# A minibinder against a helical face of an antibiotic biosynthesis monooxygenase

The surface this binder covers is mostly helical. At its center lies a patch of alanines, whose small side chains let another protein come close, and around it stand a glutamate, several arginines and part of a β-strand. The target is an antibiotic biosynthesis monooxygenase from the Terrabacteria group, and the binder is a three-helix protein of 90 residues. All structures and binding effects described here are computed predictions, not experimental measurements.

Target sequence: MGFRRAPLNDLYTHGRWVVKEGAQEKLRAAWQEFAEWTSENVPGAIPGQARLLEDLDDPRVFYSFGPWESLEAIAAWRANPGFQERIGRIREVLDSVETHTLRTVVAR

Starting binder: SPPMSKEEIAMRIVAALLQIFPEAVQRYRQSGGSPEEVQEFRRMMARIILPIVRLLIELVEDDGGDDDDDDEIIAELEELLRLLEEIVNQ

Predicted structure:
């Protein structure tokens, strides 16, 4: 009998994305490509669990998060030329983006 | 191909070092390192890479500072530095 679950996600990256007026679909498409690229090309990204969420109270705001195996995987991701290229393109449709690296302190 | 800026060279050096990092940790774990030994290996790797990233930030900053692209690259290098510092302190 397994009392242990699959490994708990301990680390997340998070983003708050504020798009330029009318750029919602551009962000959605670019973020999807970015997440797909990340899943296929960055070791230590945990597949299938990244999310981009729209803020139902503010149509220009989106939140993202995705789980990671390790801090060194996150560092490798951010340093990857593919990350830099994609983030640069996404910034063209944003007013701002704020990112965080987070550790789980409560899980159910 | 076009010559790379100092900033592009710095990011490529850091990218090369950081691409190896998670794979090296996994390889060490697979060779039978205990959790404590793996954690110390992670700290050791971060301690080696940290001063290289700091040096690269200084080199980019010393470039004279009239290129706005330098600010974005420095901010990214500083984020990488924060991640490495967190690994050292785990």
């Amino acid at each position: 009998m397994g009392f242990r679950r699959a490994p708990l996600n301990d680390l997340y990256t998070h983003g708050r994305w504020v798009v330029k007026e009318g750029a919602q679909e551009k962000l959605r498409a670019a973020w999807q490509e970015f997440a797909e690229w990340t899943s296929e090309n960055v070791p230590g990204a945990i597949p299938g669990q990244a999310r981009l969420l729209e803020d139902l109270d503010d149509p220009r705001v989106f939140y993202s998060f995705g789980p990671w195996e390790s801090l060194e995987a996150i560092a490798a991701w951010r340093a990857n030329p593919g990350f830099q290229e994609r983030i640069g393109r996404i910034r063209e449709v944003l007013d701002s983006v704020e990112t965080h690296t987070l550790r789980t302190v409560v899980a159910r | 191909s076009p010559p790379m800026s100092k900033e592009e060279i710095a990011m490529r050096i850091v990218a090369a070092l950081l691409q190896i990092f998670p794979e090296a940790v996994q390889r060490y774990r697979q060779s039978g390192g205990s959790p404590e030994e793996v954690q110390e290996f992670r700290r050791m790797m971060a301690r080696i890479i940290l001063p290289i990233v700091r040096l690269l930030i200084e080199l980019v900053e010393d470039d004279g500072g009239d290129d706005d692209d330098d600010d974005e690259i420095i901010a990214e290098l500083e984020e990488l530095l924060r991640l490495l510092e967190e690994i050292v302190n785990q």

Binder helix 1 lies along target E72, A73, A75, A76 and A79. Helix 2 supplies R42, which forms a salt bridge with target E72. Helix 3 runs from target R78, across target I74 and A75, to target L71, T101 and R103.

Target residues are always labeled as such, and all others belong to the binder. Both chains have an E72, so watch the label. Each trial is built on and compared with the template, meaning the best design so far.

## Helix 3 and the flanks of the alanine patch

Trial 1 makes E72G in helix 3, where the binder's glutamate has no lasting contact with the target. The edit is predicted to be harmless, though no gain, and the template stays. Glycine makes no contact either, so the interface probably has little to lose here.

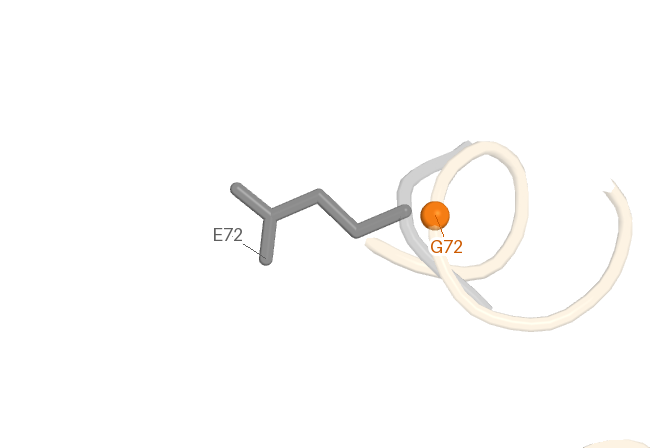
Binder edit E72G, with the old side chain in gray and the new in orange; target residues, blue in close-ups, are too distant to be drawn here. In every panel, a dashed line is a polar contact in that particular model; the text counts only contacts that most of the models share.

Trial 2 combines F21N/P22A/E76Q/I87L. F21, P22 and I87 all rest against target E72, with P22 also meeting target A73 and A76 and I87 meeting target L71, while E76 forms a salt bridge with target R78. The result is a far poorer predicted binder. N21 and A22 only graze the target, and Q76 trades the salt bridge for a hydrogen bond to target Q84. L87 keeps its partners, and E79 now pairs with target R78. Thinner packing along helix 1 may be the cost, but no edit is tested alone.

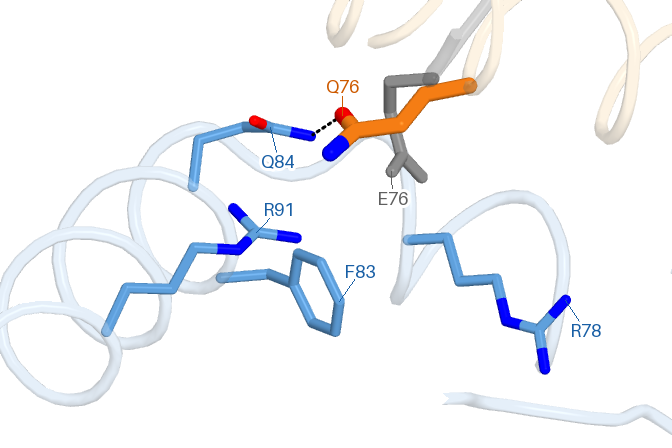
Binder edit E76Q with target R78, F83, Q84 and R91.

Trial 3, S31Q, changes a helix 1 serine that has no steady partner on the target. Predicted binding is about the same, and the edit is not kept. The longer glutamine also finds no partner, which suggests that this position lies outside the interface.

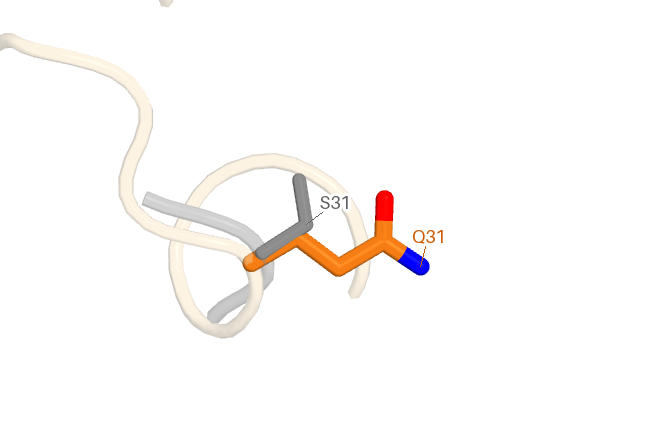
Binder edit S31Q, with no target residue near enough to draw.

Trial 4 rewrites helix 3 with E76R/L80W/L83V/E86D. E76 and E86 pair with target R78 and R103, respectively. L80 covers target A75, R78 and A79, and L83 covers target I74, A75 and T101. The set is expected to hurt severely. The binder can no longer be placed reliably, so its new contacts are unknown. An arginine facing target R78 could be repelled, and tryptophan may be too large for the space over the alanines.

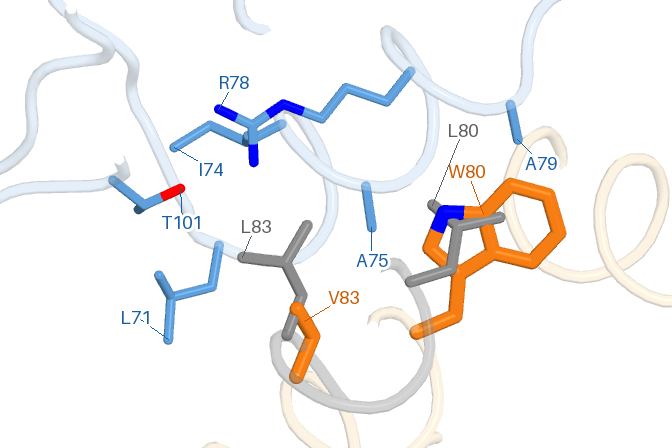
Binder edits L83V and L80W with target L71, I74, A75, R78, A79 and T101.

In trial 5, the edits are L18Y/E23L/R42T/E76D. L18 lies on target A75 and A79, E23 brushes target P43, and R42 and E76 form salt bridges with target E72 and R78, respectively. Together the edits are predicted to be very harmful. Y18 adds contact with target A76, but L23 has no partner, T42 scarcely reaches target E72, and D76 pairs with target R91 instead. Loss of the R42 salt bridge is one plausible cause among these changes.

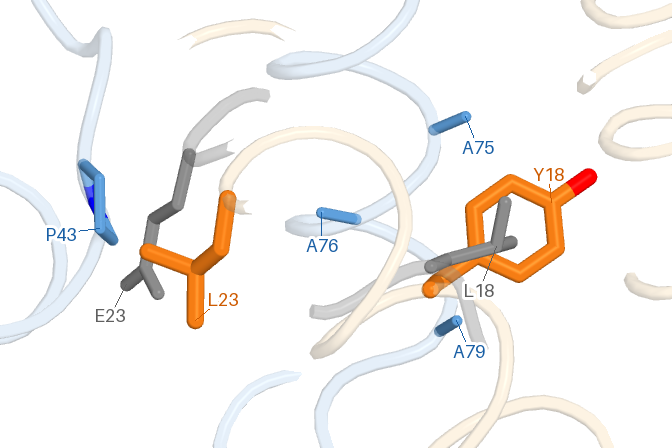
Binder edits L18Y and E23L with target P43, A75, A76 and A79.

## Around target L71 and E72

Trial 6 is the single edit I87F, near the end of helix 3, where isoleucine sits against target L71 and E72. It is expected to hurt greatly. No dependable bound arrangement emerges. Both side chains are hydrophobic, so shape is the likely problem: a broad, rigid ring may not fit where the branched chain does.

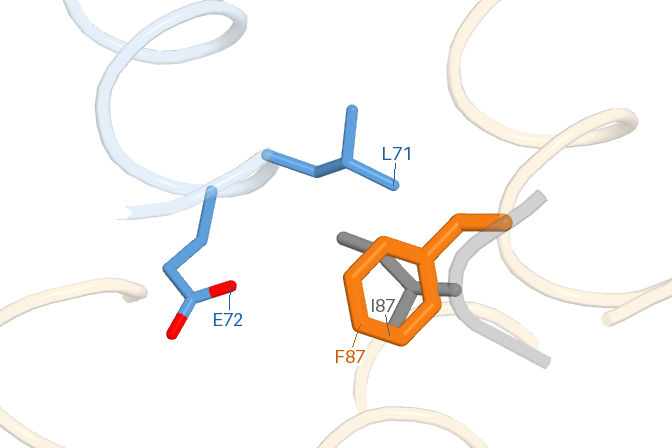
Binder edit I87F beside target L71 and E72.

Trial 7, F21H/P22L/R42H/I87R, replaces the side chains that surround target E72, including its salt-bridge partner. This is a much poorer predicted binder. H21 loses contact, H42 only skims target S70 and E72, and L22 reaches target P43. R87 takes over the salt bridge but leaves target L71. The whole binder shifts, gaining a bridge from R29 to target E69 and losing the one from E76 to target R78. New charge pairs apparently do not make up for the original fit.

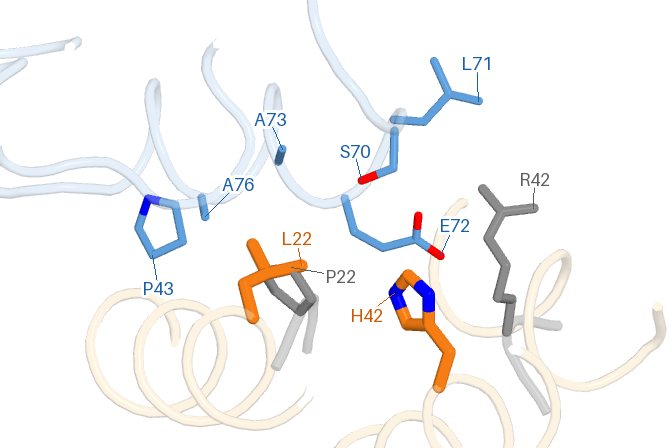
Binder edits P22L and R42H with target P43, S70, L71, E72, A73 and A76.

Trial 8 makes M11K/F21I/E79D/Q90E. M11 touches target A79, F21 target E72 and E79 target R78, while Q90 lightly brushes target L71 and R103. The combination is predicted to be strongly harmful. I21 still meets target E72, but K11, D79 and E90 hold no steady contacts. The binder slides, and L18, P22 and R42 each lose some packing. The damage may come from loosening several parts of the interface at once.

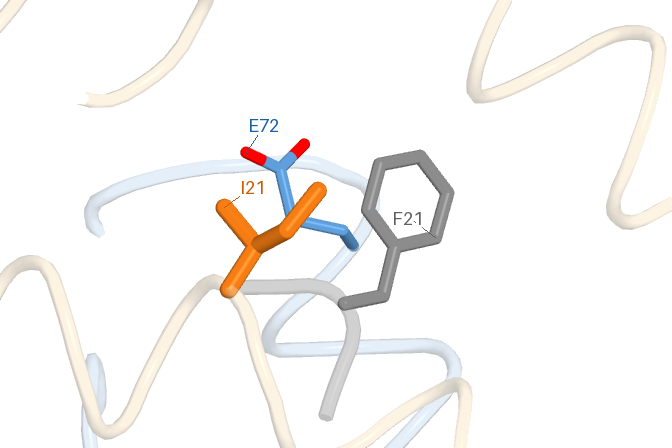
Binder edit F21I beside target E72.

Trial 9 tests R42Y alone. The arginine both lies against target E72 and pairs with its charge. The edit is expected to hurt badly, and the modelled binder has no well-defined position on the target. Tyrosine offers bulk but no positive charge, which suggests that the salt bridge, or the arginine's long and flexible shape, helps anchor this end of the interface.

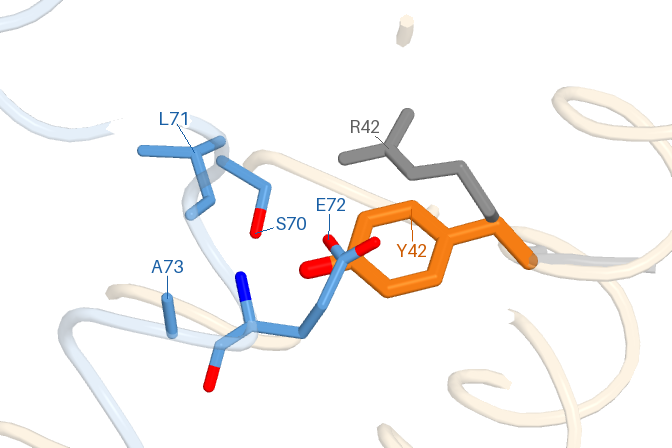
Binder edit R42Y, laid onto the template's pose, with target S70, L71, E72 and A73.

## Over target A75, A76 and A79

Trial 10, L18F, changes the helix 1 leucine that covers target A75 and A79. It is predicted to be harmless, with no advantage, so leucine stays. F18 keeps those contacts and adds target A76, while A15 moves from target A79 to target P81 and P22 loses target A73. There seems to be room for a ring here, with gains and losses roughly cancelling.

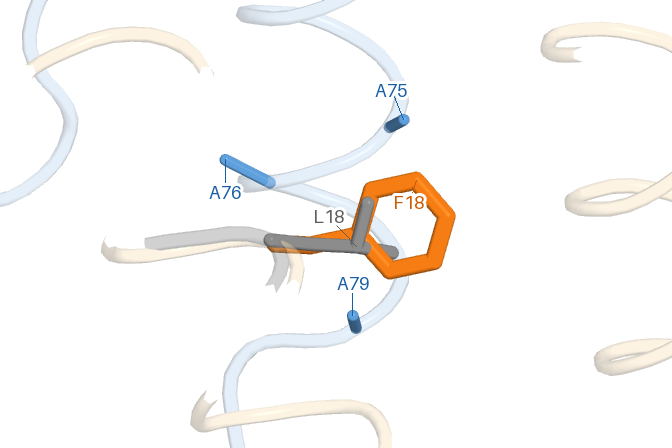
Binder edit L18F with target A75, A76 and A79.

Trial 11 brings together A15I/L18M/R42H/E86S. A15 and L18 lie on the alanine patch, R42 pairs with target E72, and E86 touches target L71 and pairs with target R103. The variant is a far poorer predicted binder, with a placement too uncertain to read contacts from. Serine and a mostly neutral histidine are unlikely to preserve the salt bridges, and isoleucine may crowd target A79.

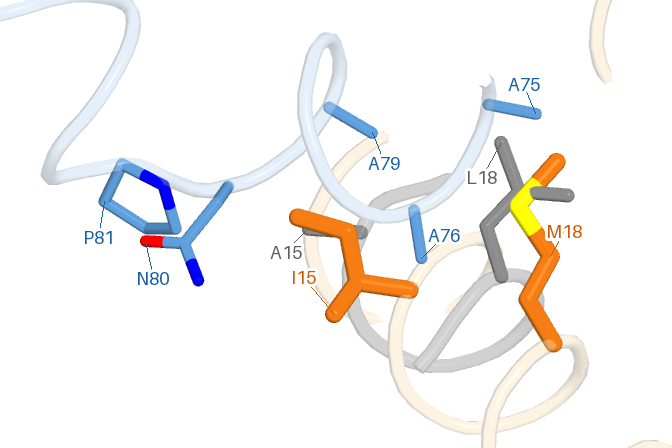
Binder edits A15I and L18M, laid onto the template's pose, with target A75, A76, A79, N80 and P81.

Trial 12 makes M11W/E23D/R42A/E86P. M11 rests on target A79, E23 grazes target P43, and R42 and E86 are the partners of target E72 and R103. These edits are predicted to be very harmful, and they leave no trustworthy model of the complex. Alanine and proline cannot form salt bridges, and proline may also distort helix 3 because it lacks a backbone NH. The tryptophan's share cannot be separated out.

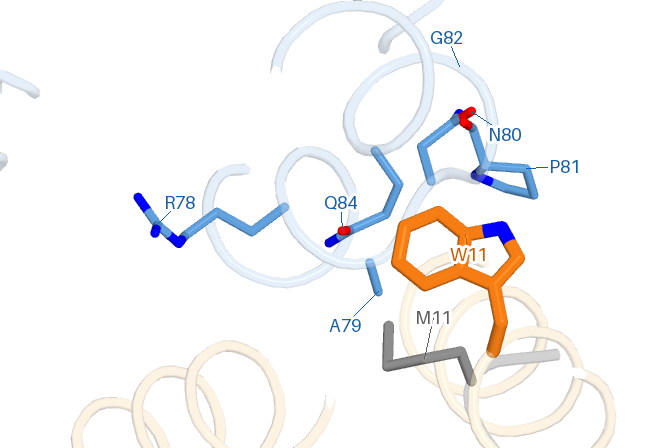
Binder edit M11W, laid onto the template's pose, with target residues including R78, A79, P81 and Q84.

Trial 13 is L80I, in helix 3, where leucine contacts target A75, R78 and A79. The edit is predicted to be helpful, and this design becomes the template. I80 keeps target R78 and A79 but leaves target A75. Elsewhere, E76 gains contact with target F83, while L18 loses target A79 and P22 loses target A73. Branching closer to the backbone may let the helix settle differently, though the contacts alone do not explain the gain.

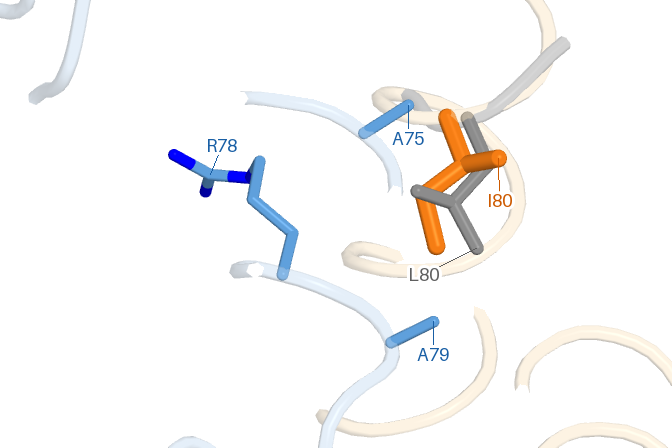
Binder edit L80I with target A75, R78 and A79.

Trial 14 adds M11I/A15D/R42K/L83F to this template. Here M11 touches target A79 and Q84, A15 touches target A79, R42 pairs with target E72, and L83 sits among target I74, A75 and T101. The set is expected to hurt severely, and no reliable binding position is found. Lysine keeps the positive charge but has less reach than arginine. Aspartate may bury a charge against an alanine, and phenylalanine may overfill the leucine's site. Any of these could contribute.

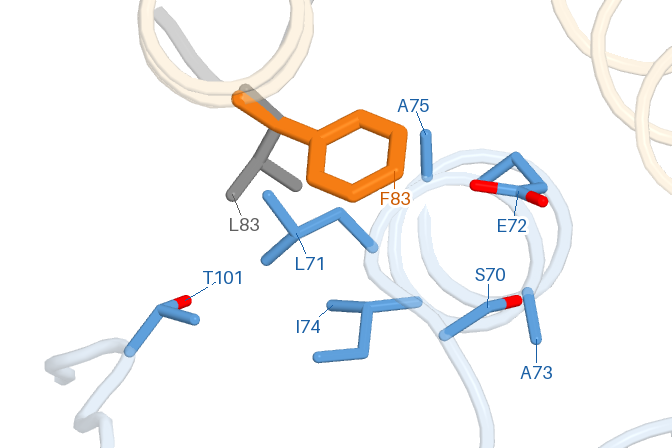
Binder edit L83F, laid onto the template's pose, with target residues including L71, I74, A75 and T101.

## The target's arginine rim and binder helix 1

Trial 15 makes I20G/P22V/A24S/E76D. I20 and A24 have no lasting target contacts, P22 touches target E72, and E76 pairs with target R78 and R91 while resting on target F83. The result is a better predicted binder, and all four edits join L80I in the template. G20 and S24 remain out of contact, and V22 still meets target E72. D76 keeps the bridge to target R78 and exchanges its other contacts for a hydrogen bond to target Q84, while I80 regains target A75.

The shorter acid may suit this fit, or replacing proline may relax helix 1, but neither edit is isolated. E76D also appears in trial 5, where it misses target R78, so its effect probably depends on the surrounding sequence.

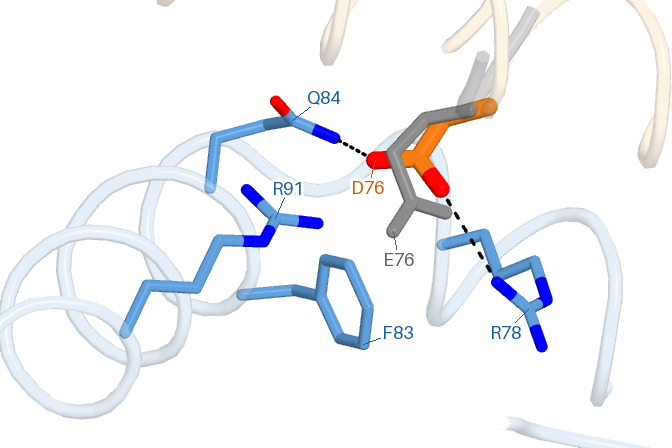
Binder edit E76D with target R78, F83, Q84 and R91.

Trial 16, Q90D, alters the binder's C-terminal residue, which only brushes target L71 and R103. It is expected to make little difference and is not kept. D90 forms a salt bridge with target R103, but E86 loses its own bridge to that arginine. One acid seems simply to substitute for the other.

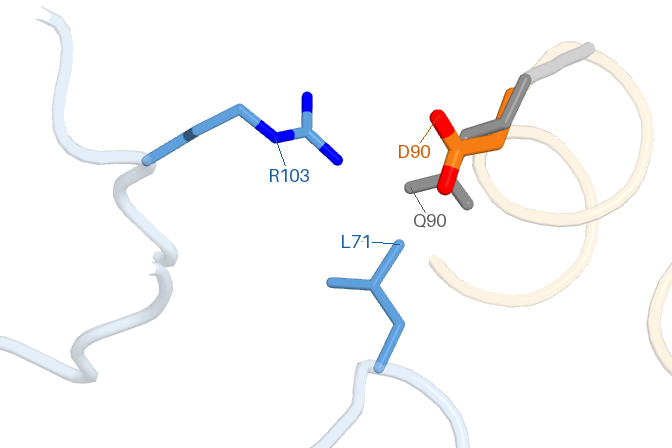
Binder edit Q90D with target L71 and R103.

Trial 17 makes R12I in helix 1, where the arginine leans on target P81. The edit is predicted to be harmless, and the template is unchanged. I12 has no steady target contact, so this peripheral packing probably contributes little.

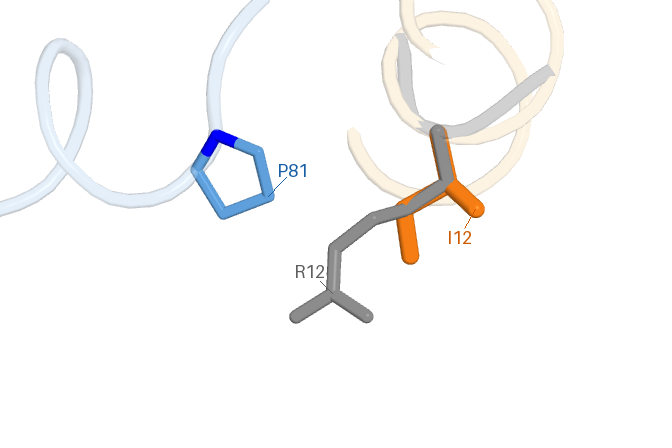
Binder edit R12I near target P81.

In trial 18, I73K replaces a helix 3 isoleucine that just reaches target Q84. The variant is neither a better nor a poorer predicted binder, and it is set aside. K73 makes the same faint contact, and R12 loses target P81. The position is probably exposed enough to accept a charge.

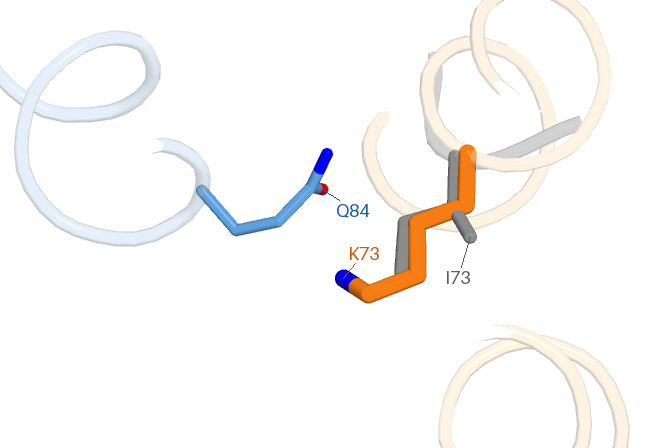
Binder edit I73K near target Q84.

Trial 19 combines L18K/F21H/V25F/E72M. In the template, L18 covers target A75 and A76, F21 rests against target E72, and V25 grazes that same residue. Binder E72 now lies against target R91 and forms a salt bridge with it. The set is predicted to be very harmful, leaving the binder without a dependable placement. Lysine would put a charge on the nonpolar alanine patch, histidine offers less hydrophobic surface than phenylalanine, and methionine cannot form a salt bridge. Each is a possible cause.

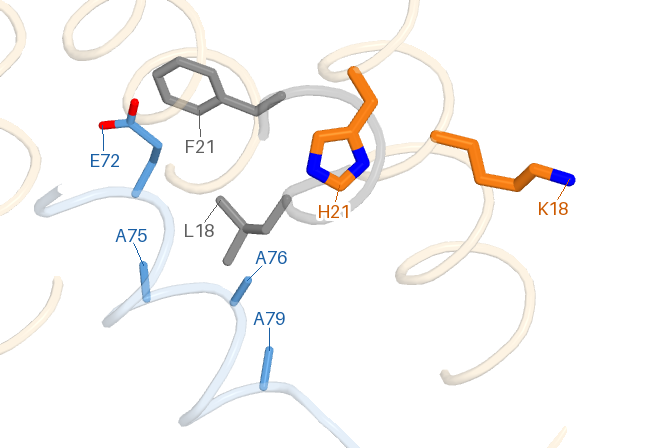
Binder edits L18K and F21H, laid onto the template's pose, with target E72, A75, A76 and A79.

## The interface as a whole

The best design overall is the template from trial 15. It carries I20G/P22V/A24S/E76D/L80I, is a better predicted binder than the starting design, and has a confidently modelled interface.

Final binder: SPPMSKEEIAMRIVAALLQGFVESVQRYRQSGGSPEEVQEFRRMMARIILPIVRLLIELVEDDGGDDDDDDEIIADLEEILRLLEEIVNQ

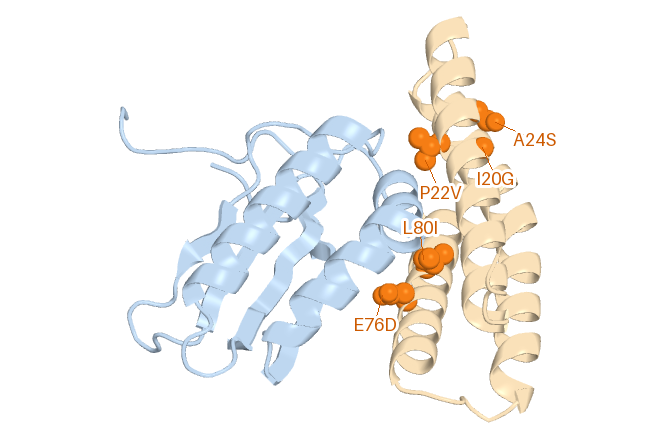
The final complex, with the target in pale blue, the binder in pale orange and the side chains that differ from the start as orange spheres.

The predictions favor a closely fitted nonpolar center. M11, A15, L18 and I80 cover target A75, A76 and A79, while L83 and I87 extend that surface toward target I74, T101 and L71. Single edits show that isoleucine is preferred to leucine at position 80 and strongly preferred to phenylalanine at 87, whereas position 18 accepts either leucine or phenylalanine.

Around this center, the predictions favor complementary charges. R42 pairs with target E72, which is also flanked by the hydrophobic F21, V22 and I87. Every variant lacking R42 is a far poorer predicted binder, although only the tyrosine replacement is tested alone. On helix 3, binder E72, D76 and E86 meet target R91, R78 and R103, respectively. Support for these acids comes mainly from modelled contacts and combined edits, so their individual worth is less certain.

The predictions argue most directly against replacing R42 or placing a bulky ring at 87. Combined edits also caution against charges facing the alanine patch, large aromatics at 80 or 83, smaller side chains at 21, and loss of the acids at 76 and 86. Single edits at the outlying positions 12, 31, 73 and 90 leave predicted binding about the same, even when one forms a new salt bridge in place of an existing one.